Substitutions in a nanobody against PilZ

The target is the pilus assembly protein PilZ from Nitrobacteraceae, possibly a single domain of it. Its site spans several strands and neighbouring loops, and mixes hydrophobic and charged side chains. The binder is a 122-residue nanobody with three binding loops, CDR1 to CDR3. All structures and binding effects described here come from computation, and none has been measured.

Target sequence: MDDNRRFPRREIGEPAHVSFNGVSLGCLLVNISEEGAAIEVDNTAYVPERFRLVTSGGVRDCRLVWIKQNRIGVAFDH

Starting binder: QVQLQESGGGLVQAGGSLRLSCAVSGSTLPIAAADWYRQAPGKQRELVASLEFAFSPEYADSVKGRFTITRDNAKNTVYLQMNSLKPEDTAVYYCHAALAVRPGNTKNSDYWGQGTQVTVSS

Here is the predicted structure of the unmutated complex.
């Protein structure tokens, strides 16, 4: 398990995917709530403004909110 | 140019309190994610507190229960309230924040402040 260095004992990433226009990119789901998620990707330049986040909990439509290095925050659409 | 400016540091006796501020200039986009880091001389920079859109604040174990991160949306400013300060809290404190992404622009939106010194005397 990759240590993301934020809070070594608190954050455990779950494998997930960013999906858009027939493309699927691997990522780590770092945190999730009813309002949104935080994910980590290797290259944020490939992530569009809107995409679907595919997790073990299902598929959620997302809107990009912020980018901080390899970490991305998103809001879920309703 | 977008800049983050920390303020509120200084010299305080052990057991005292300080409130650090991190303010944005050069943009009206709101702060969507903010971290406070600290670095003492000869040590690695460490994450102290984090506040991200959609989530409750998170803290390093060493400061949990003593420090509180908050955001004032009207002032577009993030604070770190530091209570029960100890000499080992002595460090330069840095704000690292991401502004909300502008529609049509997905470029990296995070910034670092220059730091503010906190010195806790015994």
């Amino acid at each position: 398990m990759d240590d993301n260095r934020r809070f070594p004992r608190r954050e455990i990433g779950e494998p997930a995917h960013v999906s858009f226009n027939g493309v699927s990119l691997g990522c780590l789901l770092v945190n999730i709530s009813e309002e949104g998620a935080a994910i980590e990707v290797d290259n944020t330049a490939y992530v569009p403004e809107r995409f679907r986040l595919v997790t073990s909990g299902g598929v959620r439509d997302c809107r990009l909110v912020w980018i901080k290095q390899n970490r991305i925050g998103v809001a879920f659409d309703h | 140019q977008v800049q983050l400016q920390e303020s509120g540091g200084g010299l305080v006796q052990a057991g005292g309190s300080l409130r650090l501020s991190c303010a944005v200039s050069g943009s009206t986009l709101p702060i969507a994610a903010a971290d406070w880091y600290r670095q003492a001389p000869g040590k690695q920079r460490e994450l102290v507190a984090s506040l991200e859109f959609a989530f409750s604040p998170e803290y390093a174990d060493s400061v949990k229960g003593r420090f509180t991160i908050t955001r004032d949306n009207a002032k577009n400013t993030v604070y770190l309230q530091m209570n029960s300060l100890k000499p080992e809290d002595t460090a330069v404190y840095y704000c690292h924040a991401a502004l909300a992404v502008r529609p049509g622009n997905t470029k990296n939106s995070d910034y670092w402040g220059q730091g503010t010194q906190v010195t806790v005397s015994s």

Numbering runs sequentially along each chain and follows no antibody scheme. Every substitution is in the binder, and each step is compared with the baseline, the best design so far.

Step 1. Tell me if E58M, A100Y and T106R together compromise predicted binding. Result: They don't; they strengthen it, and all three enter the baseline. In CDR2, Met58 keeps glutamate's contact with target Phe7 and also reaches Arg10 and Glu11. In CDR3, Tyr100 rests on target Val65, which alanine only grazed. Arg106 gives up threonine's contact with target Glu49 but hydrogen-bonds to the backbone of Thr44 and Val47. Longer reach may help at each position, though the credit cannot be divided.

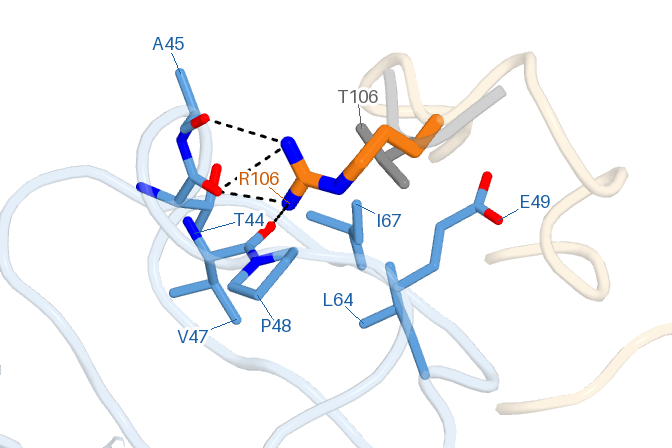
T106R near target Thr44, Val47 and Leu64, with the old side chain gray, the new one orange and target residues blue. Dashes in these pictures mark polar contacts in a single prediction; the description keeps to bonds found in a majority of the models.

Step 2. Is A98D likely to strengthen binding? Result: No, it probably weakens it greatly. Ala98 in CDR3 sits against target Trp66 and Lys68. Aspartate forms a salt bridge with target Arg6 and a hydrogen bond to Trp66, but the pose shifts, and binder Asp35 and Glu52 lose their salt bridges to target Lys68. The new charge seems to cost more than it brings.

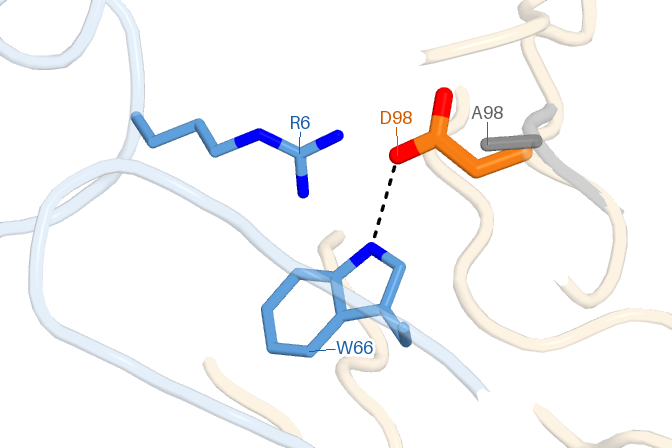
A98D with target Arg6 and Trp66, the old binder overlaid on the new pose.

Step 3. Is the variant with A32I and R106L predicted to bind more tightly than the baseline? Result: No; modelled binding is far weaker. Ala32 in CDR1 lies against target Trp66, where isoleucine may be too bulky, and leucine cannot make the side-chain hydrogen bonds of Arg106. The variant has no reliable pose, so both explanations are tentative.

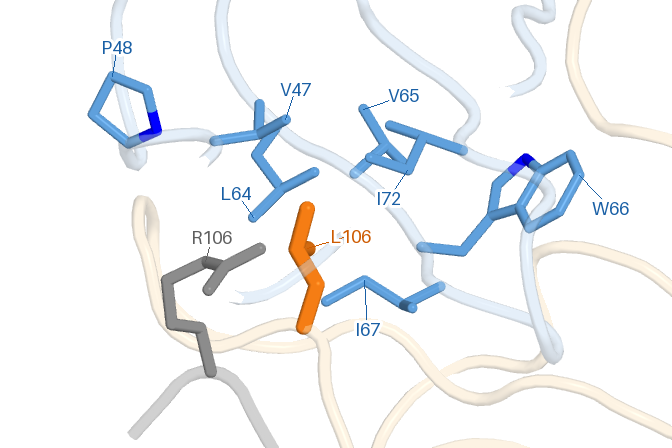
R106L near target Val47, Leu64 and Ile67, the variant overlaid on the earlier design's pose.

Step 4. Do V101L and S109T make this a weaker binder in the model? Result: No, a stronger one in the model, and both are carried forward. Like valine, Leu101 in CDR3 lies along target Leu64 to Ile67 and makes a backbone-to-backbone hydrogen bond with Val65. Thr109 settles against target Ile67, which serine hardly reached. Each adds a carbon, plausibly improving the fit to this largely hydrophobic strand.

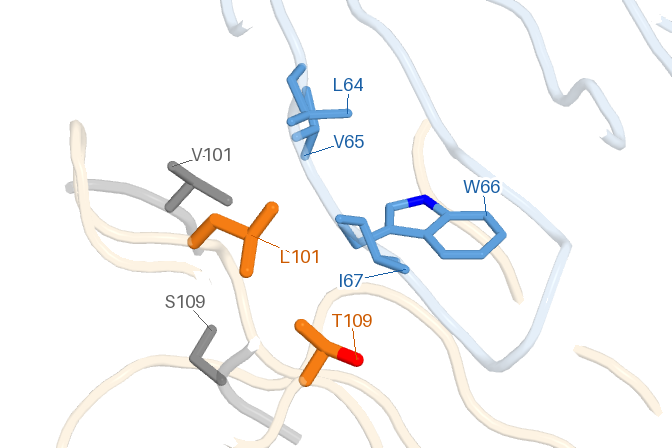
V101L and S109T beside target Leu64, Val65, Trp66 and Ile67.

Step 5. Tell me if D35H, R102L and D110I compromise predicted binding. Result: Yes, severely. In the baseline, Asp35 in CDR1 forms a salt bridge with target Lys68, while Asp110 in CDR3 touches that lysine and hydrogen-bonds to the backbone of Gln69. Binder Arg102 has no lasting contact. Removing both acids near the lysine is a plausible cause, but no dependable pose emerges to support it.

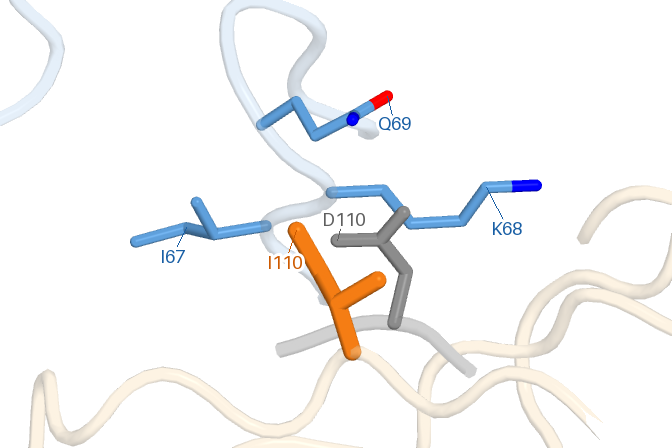
D110I near target Ile67, Lys68 and Gln69.

Step 6. Are L101E, P103R and N105W likely to strengthen binding? Result: No, they probably weaken it sharply. Glu101 keeps the backbone bond to target Val65, but of leucine's packing only the contact with Leu64 remains. Arg103, like proline, merely brushes target Glu49, and Trp105 finds no stable partner. A charge on the hydrophobic strand may be the problem, although the CDR3 substitutions are not separated.

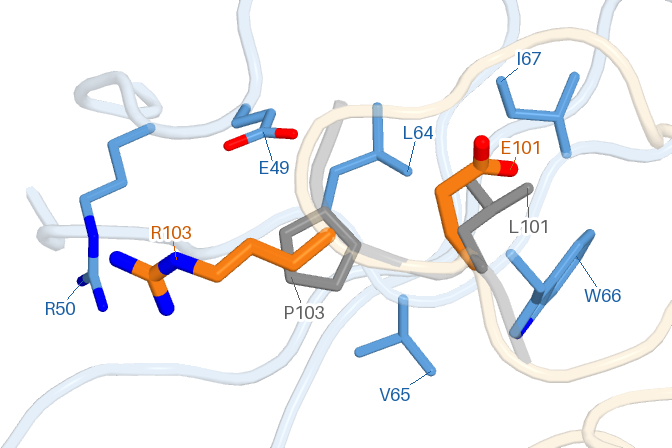
L101E and P103R with target Glu49, Arg50 and Leu64 to Ile67.

Step 7. Is the variant with Y100F, P103R and R106T expected to bind more tightly than the baseline? Result: No; predicted binding is weaker. Phe100 still lies on target Val65. Arg103 comes close to target Arg50 and Arg63, which may repel it, and Thr106 returns to target Glu49 and Leu64 without arginine's hydrogen bonds. Any of the three could contribute.

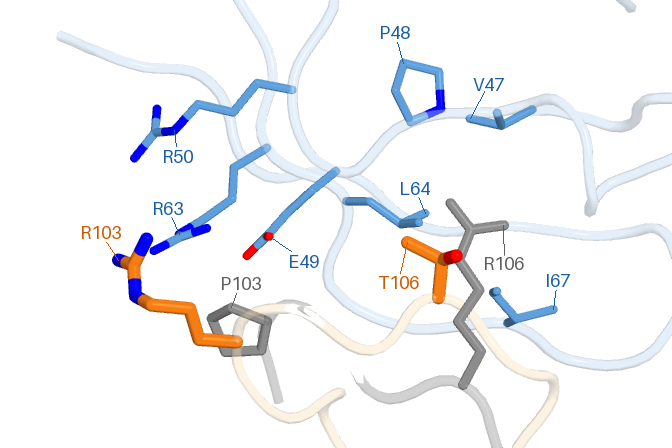
R106T and P103R near target Val47, Glu49, Arg50 and Arg63, the old binder overlaid on the new pose.

Step 8. Do Y100F and L101I make this a weaker binder in the model? Result: Yes, it is predicted to be weaker. Phe100 stays on target Val65, and Ile101 keeps leucine's partners and backbone bond. One substitution removes a hydroxyl and the other moves a branch, but the contacts do not explain the loss.

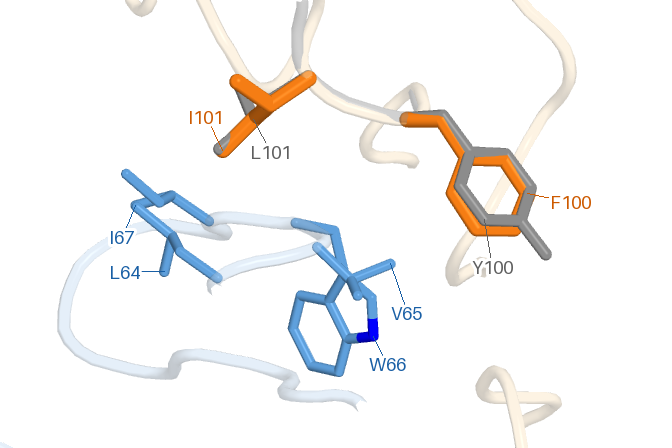
L101I and Y100F beside target Leu64 to Ile67.

Step 9. Tell me if L99I compromises predicted binding. Result: Yes, it does. Either side chain at this CDR3 position only skims target Val65 and Trp66, so the contacts offer no reason. Isoleucine's branching next to the backbone might affect the loop's shape.

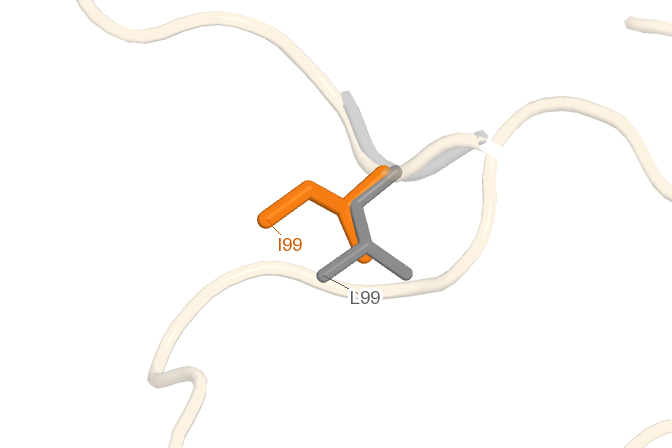
L99I, with no target residue near enough to draw.

Step 10. Is A54P likely to strengthen binding? Result: Yes, likely, and it joins the baseline. Pro54 in CDR2 keeps alanine's packing on target Glu35 and Gly36 but loses the backbone hydrogen bond to Ser33. Next door, binder Phe53 gains a backbone hydrogen bond to target Trp66, while binder Ala98 slips off that tryptophan. Proline restricts the backbone and may hold CDR2 in a suitable shape.

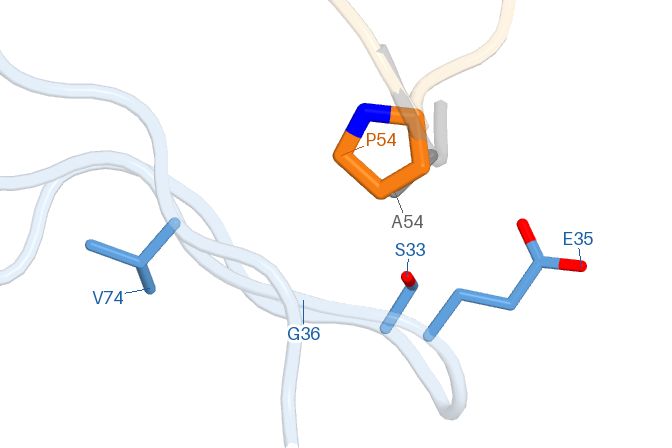
A54P with target Ser33, Glu35, Gly36 and Val74.

Step 11. Is the F55M variant predicted to bind more tightly than the baseline? Result: No; modelled binding is weaker. Phe55 in CDR2 covers target Asn31 to Ser33 and Gly36 to Ala38, whereas methionine touches only Asn31. A broad, flat ring seems to suit this patch of mostly small residues better than a flexible chain does.

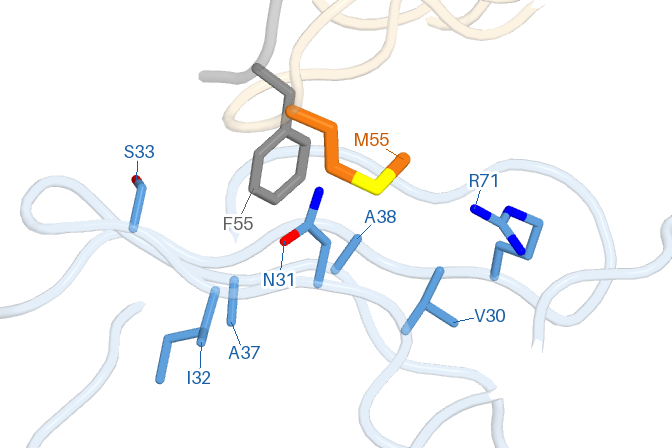
F55M near target Asn31, Ile32, Ser33, Ala37 and Ala38.

Step 12. Do E52V and R106V make this a weaker binder in the model? Result: Yes, it is expected to be weaker. Val52 in CDR2 still touches target Trp66 but loses glutamate's salt bridges to Lys68 and Arg71. Val106 loses the hydrogen bonds to target Thr44 and Val47 and hardly reaches the surface. Both remove polar links, and their shares of the loss are unknown.

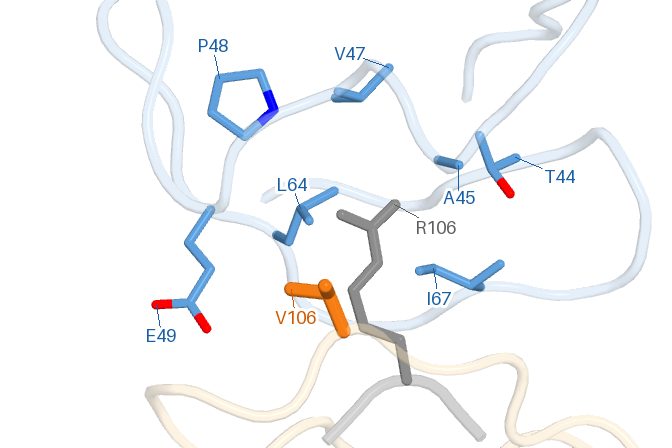
R106V near target Thr44, Val47, Leu64 and Ile67.

Step 13. Tell me if E52D and H96L compromise predicted binding. Result: Yes, and by a wide margin. Asp52 retains the salt bridges to target Lys68 and Arg71, and Leu96 in CDR3 touches Lys68 and Gln69 as histidine did. Binder Pro54 and Phe55, however, lose contact with target Glu35 and Gly36 respectively. The shorter acid may tug CDR2 out of place, or leucine may suit its polar neighbours poorly; the contacts hardly account for so large a drop.

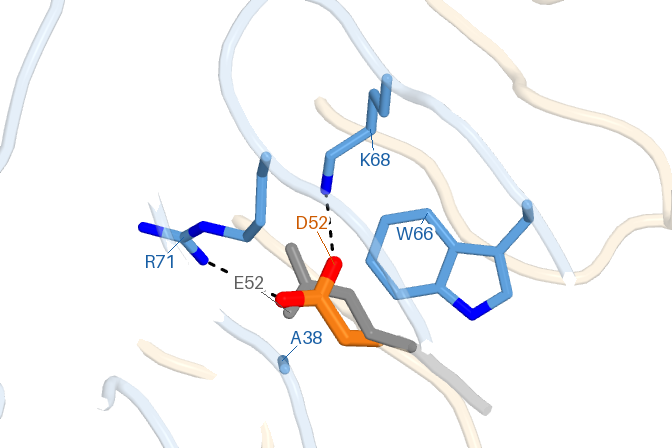
E52D with target Ala38, Trp66, Lys68 and Arg71.

Step 14. Are D35N, S50G and T109K likely to strengthen binding? Result: No, they probably weaken it a great deal. Asn35 loses the salt bridge to target Lys68, Gly50 in CDR2 leaves target Phe7, and Lys109 leaves target Ile67. None holds a consistent contact. The result fits a need for an acid at binder position 35 without proving it.

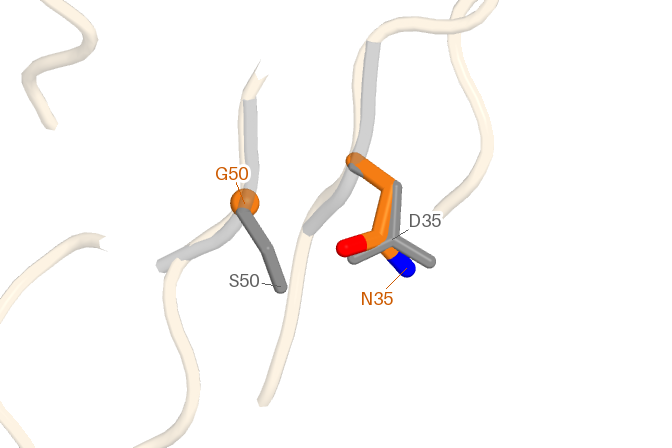
D35N and S50G, the old binder overlaid on the new pose, with no target residue near enough to draw.

Step 15. Is the F55V variant expected to bind more tightly than the baseline? Result: No; predicted binding is weaker. Valine reaches target Asn31, Ile32 and Ala37 but not Ser33, Gly36 or Ala38. New backbone hydrogen bonds from binder Pro54 and Ser56 apparently fail to compensate. As with methionine, hydrophobicity alone does not seem to replace the ring.

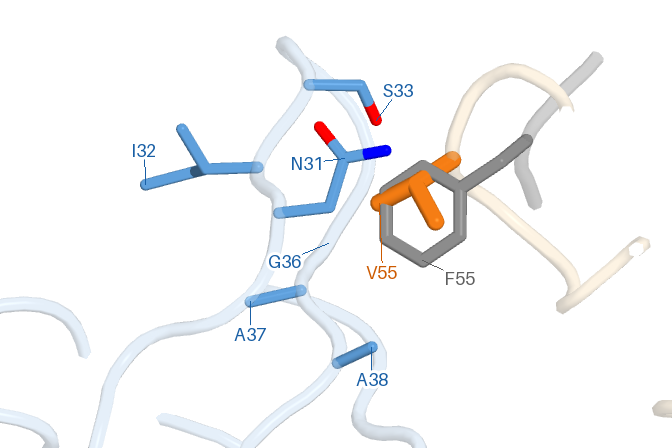
F55V with target Asn31 to Ser33 and Gly36 to Ala38.

Step 16. Does L101I make this a weaker binder in the model? Result: No, predicted binding is about the same, and Leu101 stays. Isoleucine loses target Leu64 but keeps Val65 to Ile67 and the backbone bond, while binder Thr109 gains a hydrogen bond to the backbone of target Ile67. This points toward Y100F as the cost in step 8, although that baseline lacked Pro54.

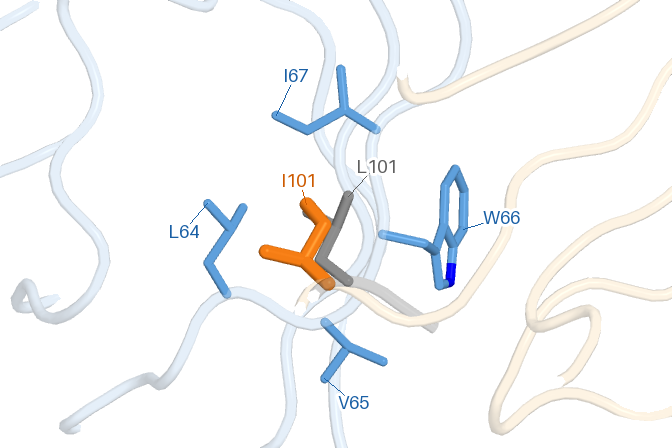
L101I beside target Leu64, Val65, Trp66 and Ile67.

Step 17. Tell me if L99P compromises predicted binding. Result: No, it remains essentially intact, and the baseline keeps leucine. Proline also makes only glancing contact with target Val65 and Trp66. The contacts do not show why it is tolerated when isoleucine is not.

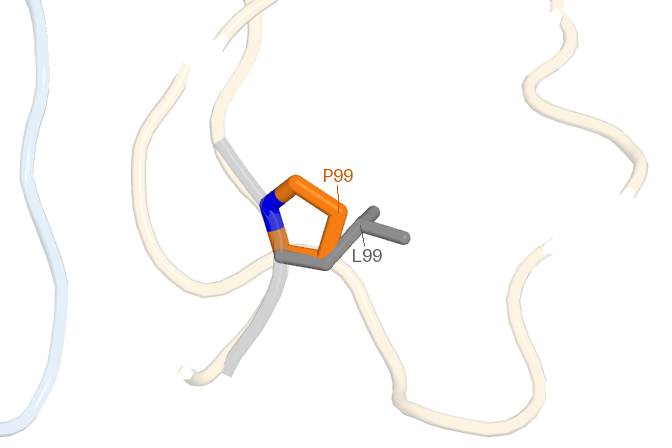
L99P, with no target residue near enough to draw.

Step 18. Are A98V and Y100L likely to strengthen binding? Result: No, they probably weaken it substantially. Val98 still touches target Lys68 and Leu100 still touches Val65, but binder Phe53, Thr109 and Asp110 lose their packing on target Ala75, Ile67 and Lys68 respectively. Extra bulk at position 98 may push the binder away, as might also happen with aspartate, though losing the tyrosine could matter too.

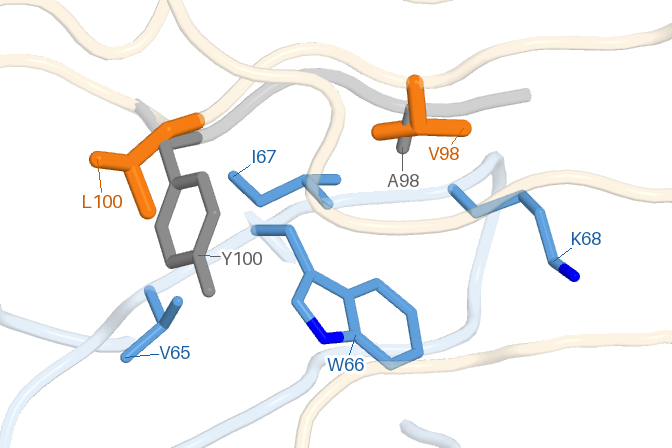
A98V and Y100L beside target Val65 to Lys68.

Step 19. Is the L101Y variant predicted to bind more tightly than the baseline? Result: No, modelled binding is essentially unchanged, and leucine is retained. Tyrosine keeps the backbone bond to target Val65 and the packing on Leu64, Val65 and Ile67. It trades contact with target Trp66 for packing and a hydrogen bond at Glu49, apparently an even exchange.

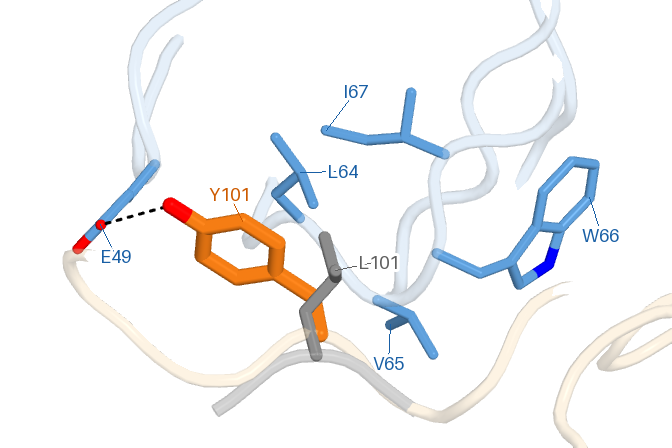
L101Y with target Glu49 and Leu64 to Ile67.

The best design is the one from step 10, carrying A54P, E58M, A100Y, V101L, T106R and S109T. It is predicted to bind far better than the starting nanobody, and its interface is modelled with confidence.

Final binder: QVQLQESGGGLVQAGGSLRLSCAVSGSTLPIAAADWYRQAPGKQRELVASLEFPFSPMYADSVKGRFTITRDNAKNTVYLQMNSLKPEDTAVYYCHAALYLRPGNRKNTDYWGQGTQVTVSS

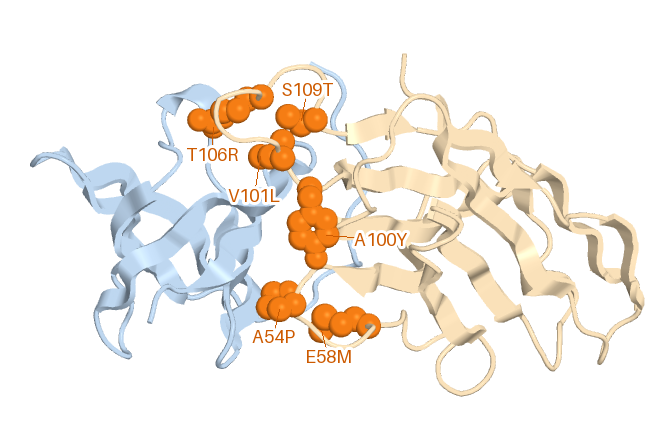
The final complex, with the target pale blue, the binder pale orange and the side chains that differ from the start as orange spheres.

On the target strand from Leu64 to Ile67, the predictions favor hydrophobic cover from CDR3. Leucine, isoleucine and tyrosine serve about equally at binder position 101, each with a backbone bond to target Val65. Tyr100 and Thr109 add packing, and Arg106 reaches the target backbone at Thr44 and Val47, though none of these three is tested alone.

Around target Lys68 and Arg71, the predictions favor keeping the binder's acids, Asp35, Glu52 and Asp110, along with His96, on evidence that also comes from combined substitutions. The clearest single-substitution evidence is in CDR2, where proline is favored at position 54 and the ring of Phe55 over target Asn31 to Ser33 and Gly36 to Ala38. Nearby, binder Phe53 rests on target Val65 and Ala75, and binder Met58 on target Phe7 and Arg10.

The predictions disfavor aspartate at binder position 98, isoleucine at 99, and methionine or valine at 55. More tentatively, they favor keeping the small alanines at 32 and 98, and avoiding a negative charge at 101 or a positive one at 103, near target Arg50 and Arg63.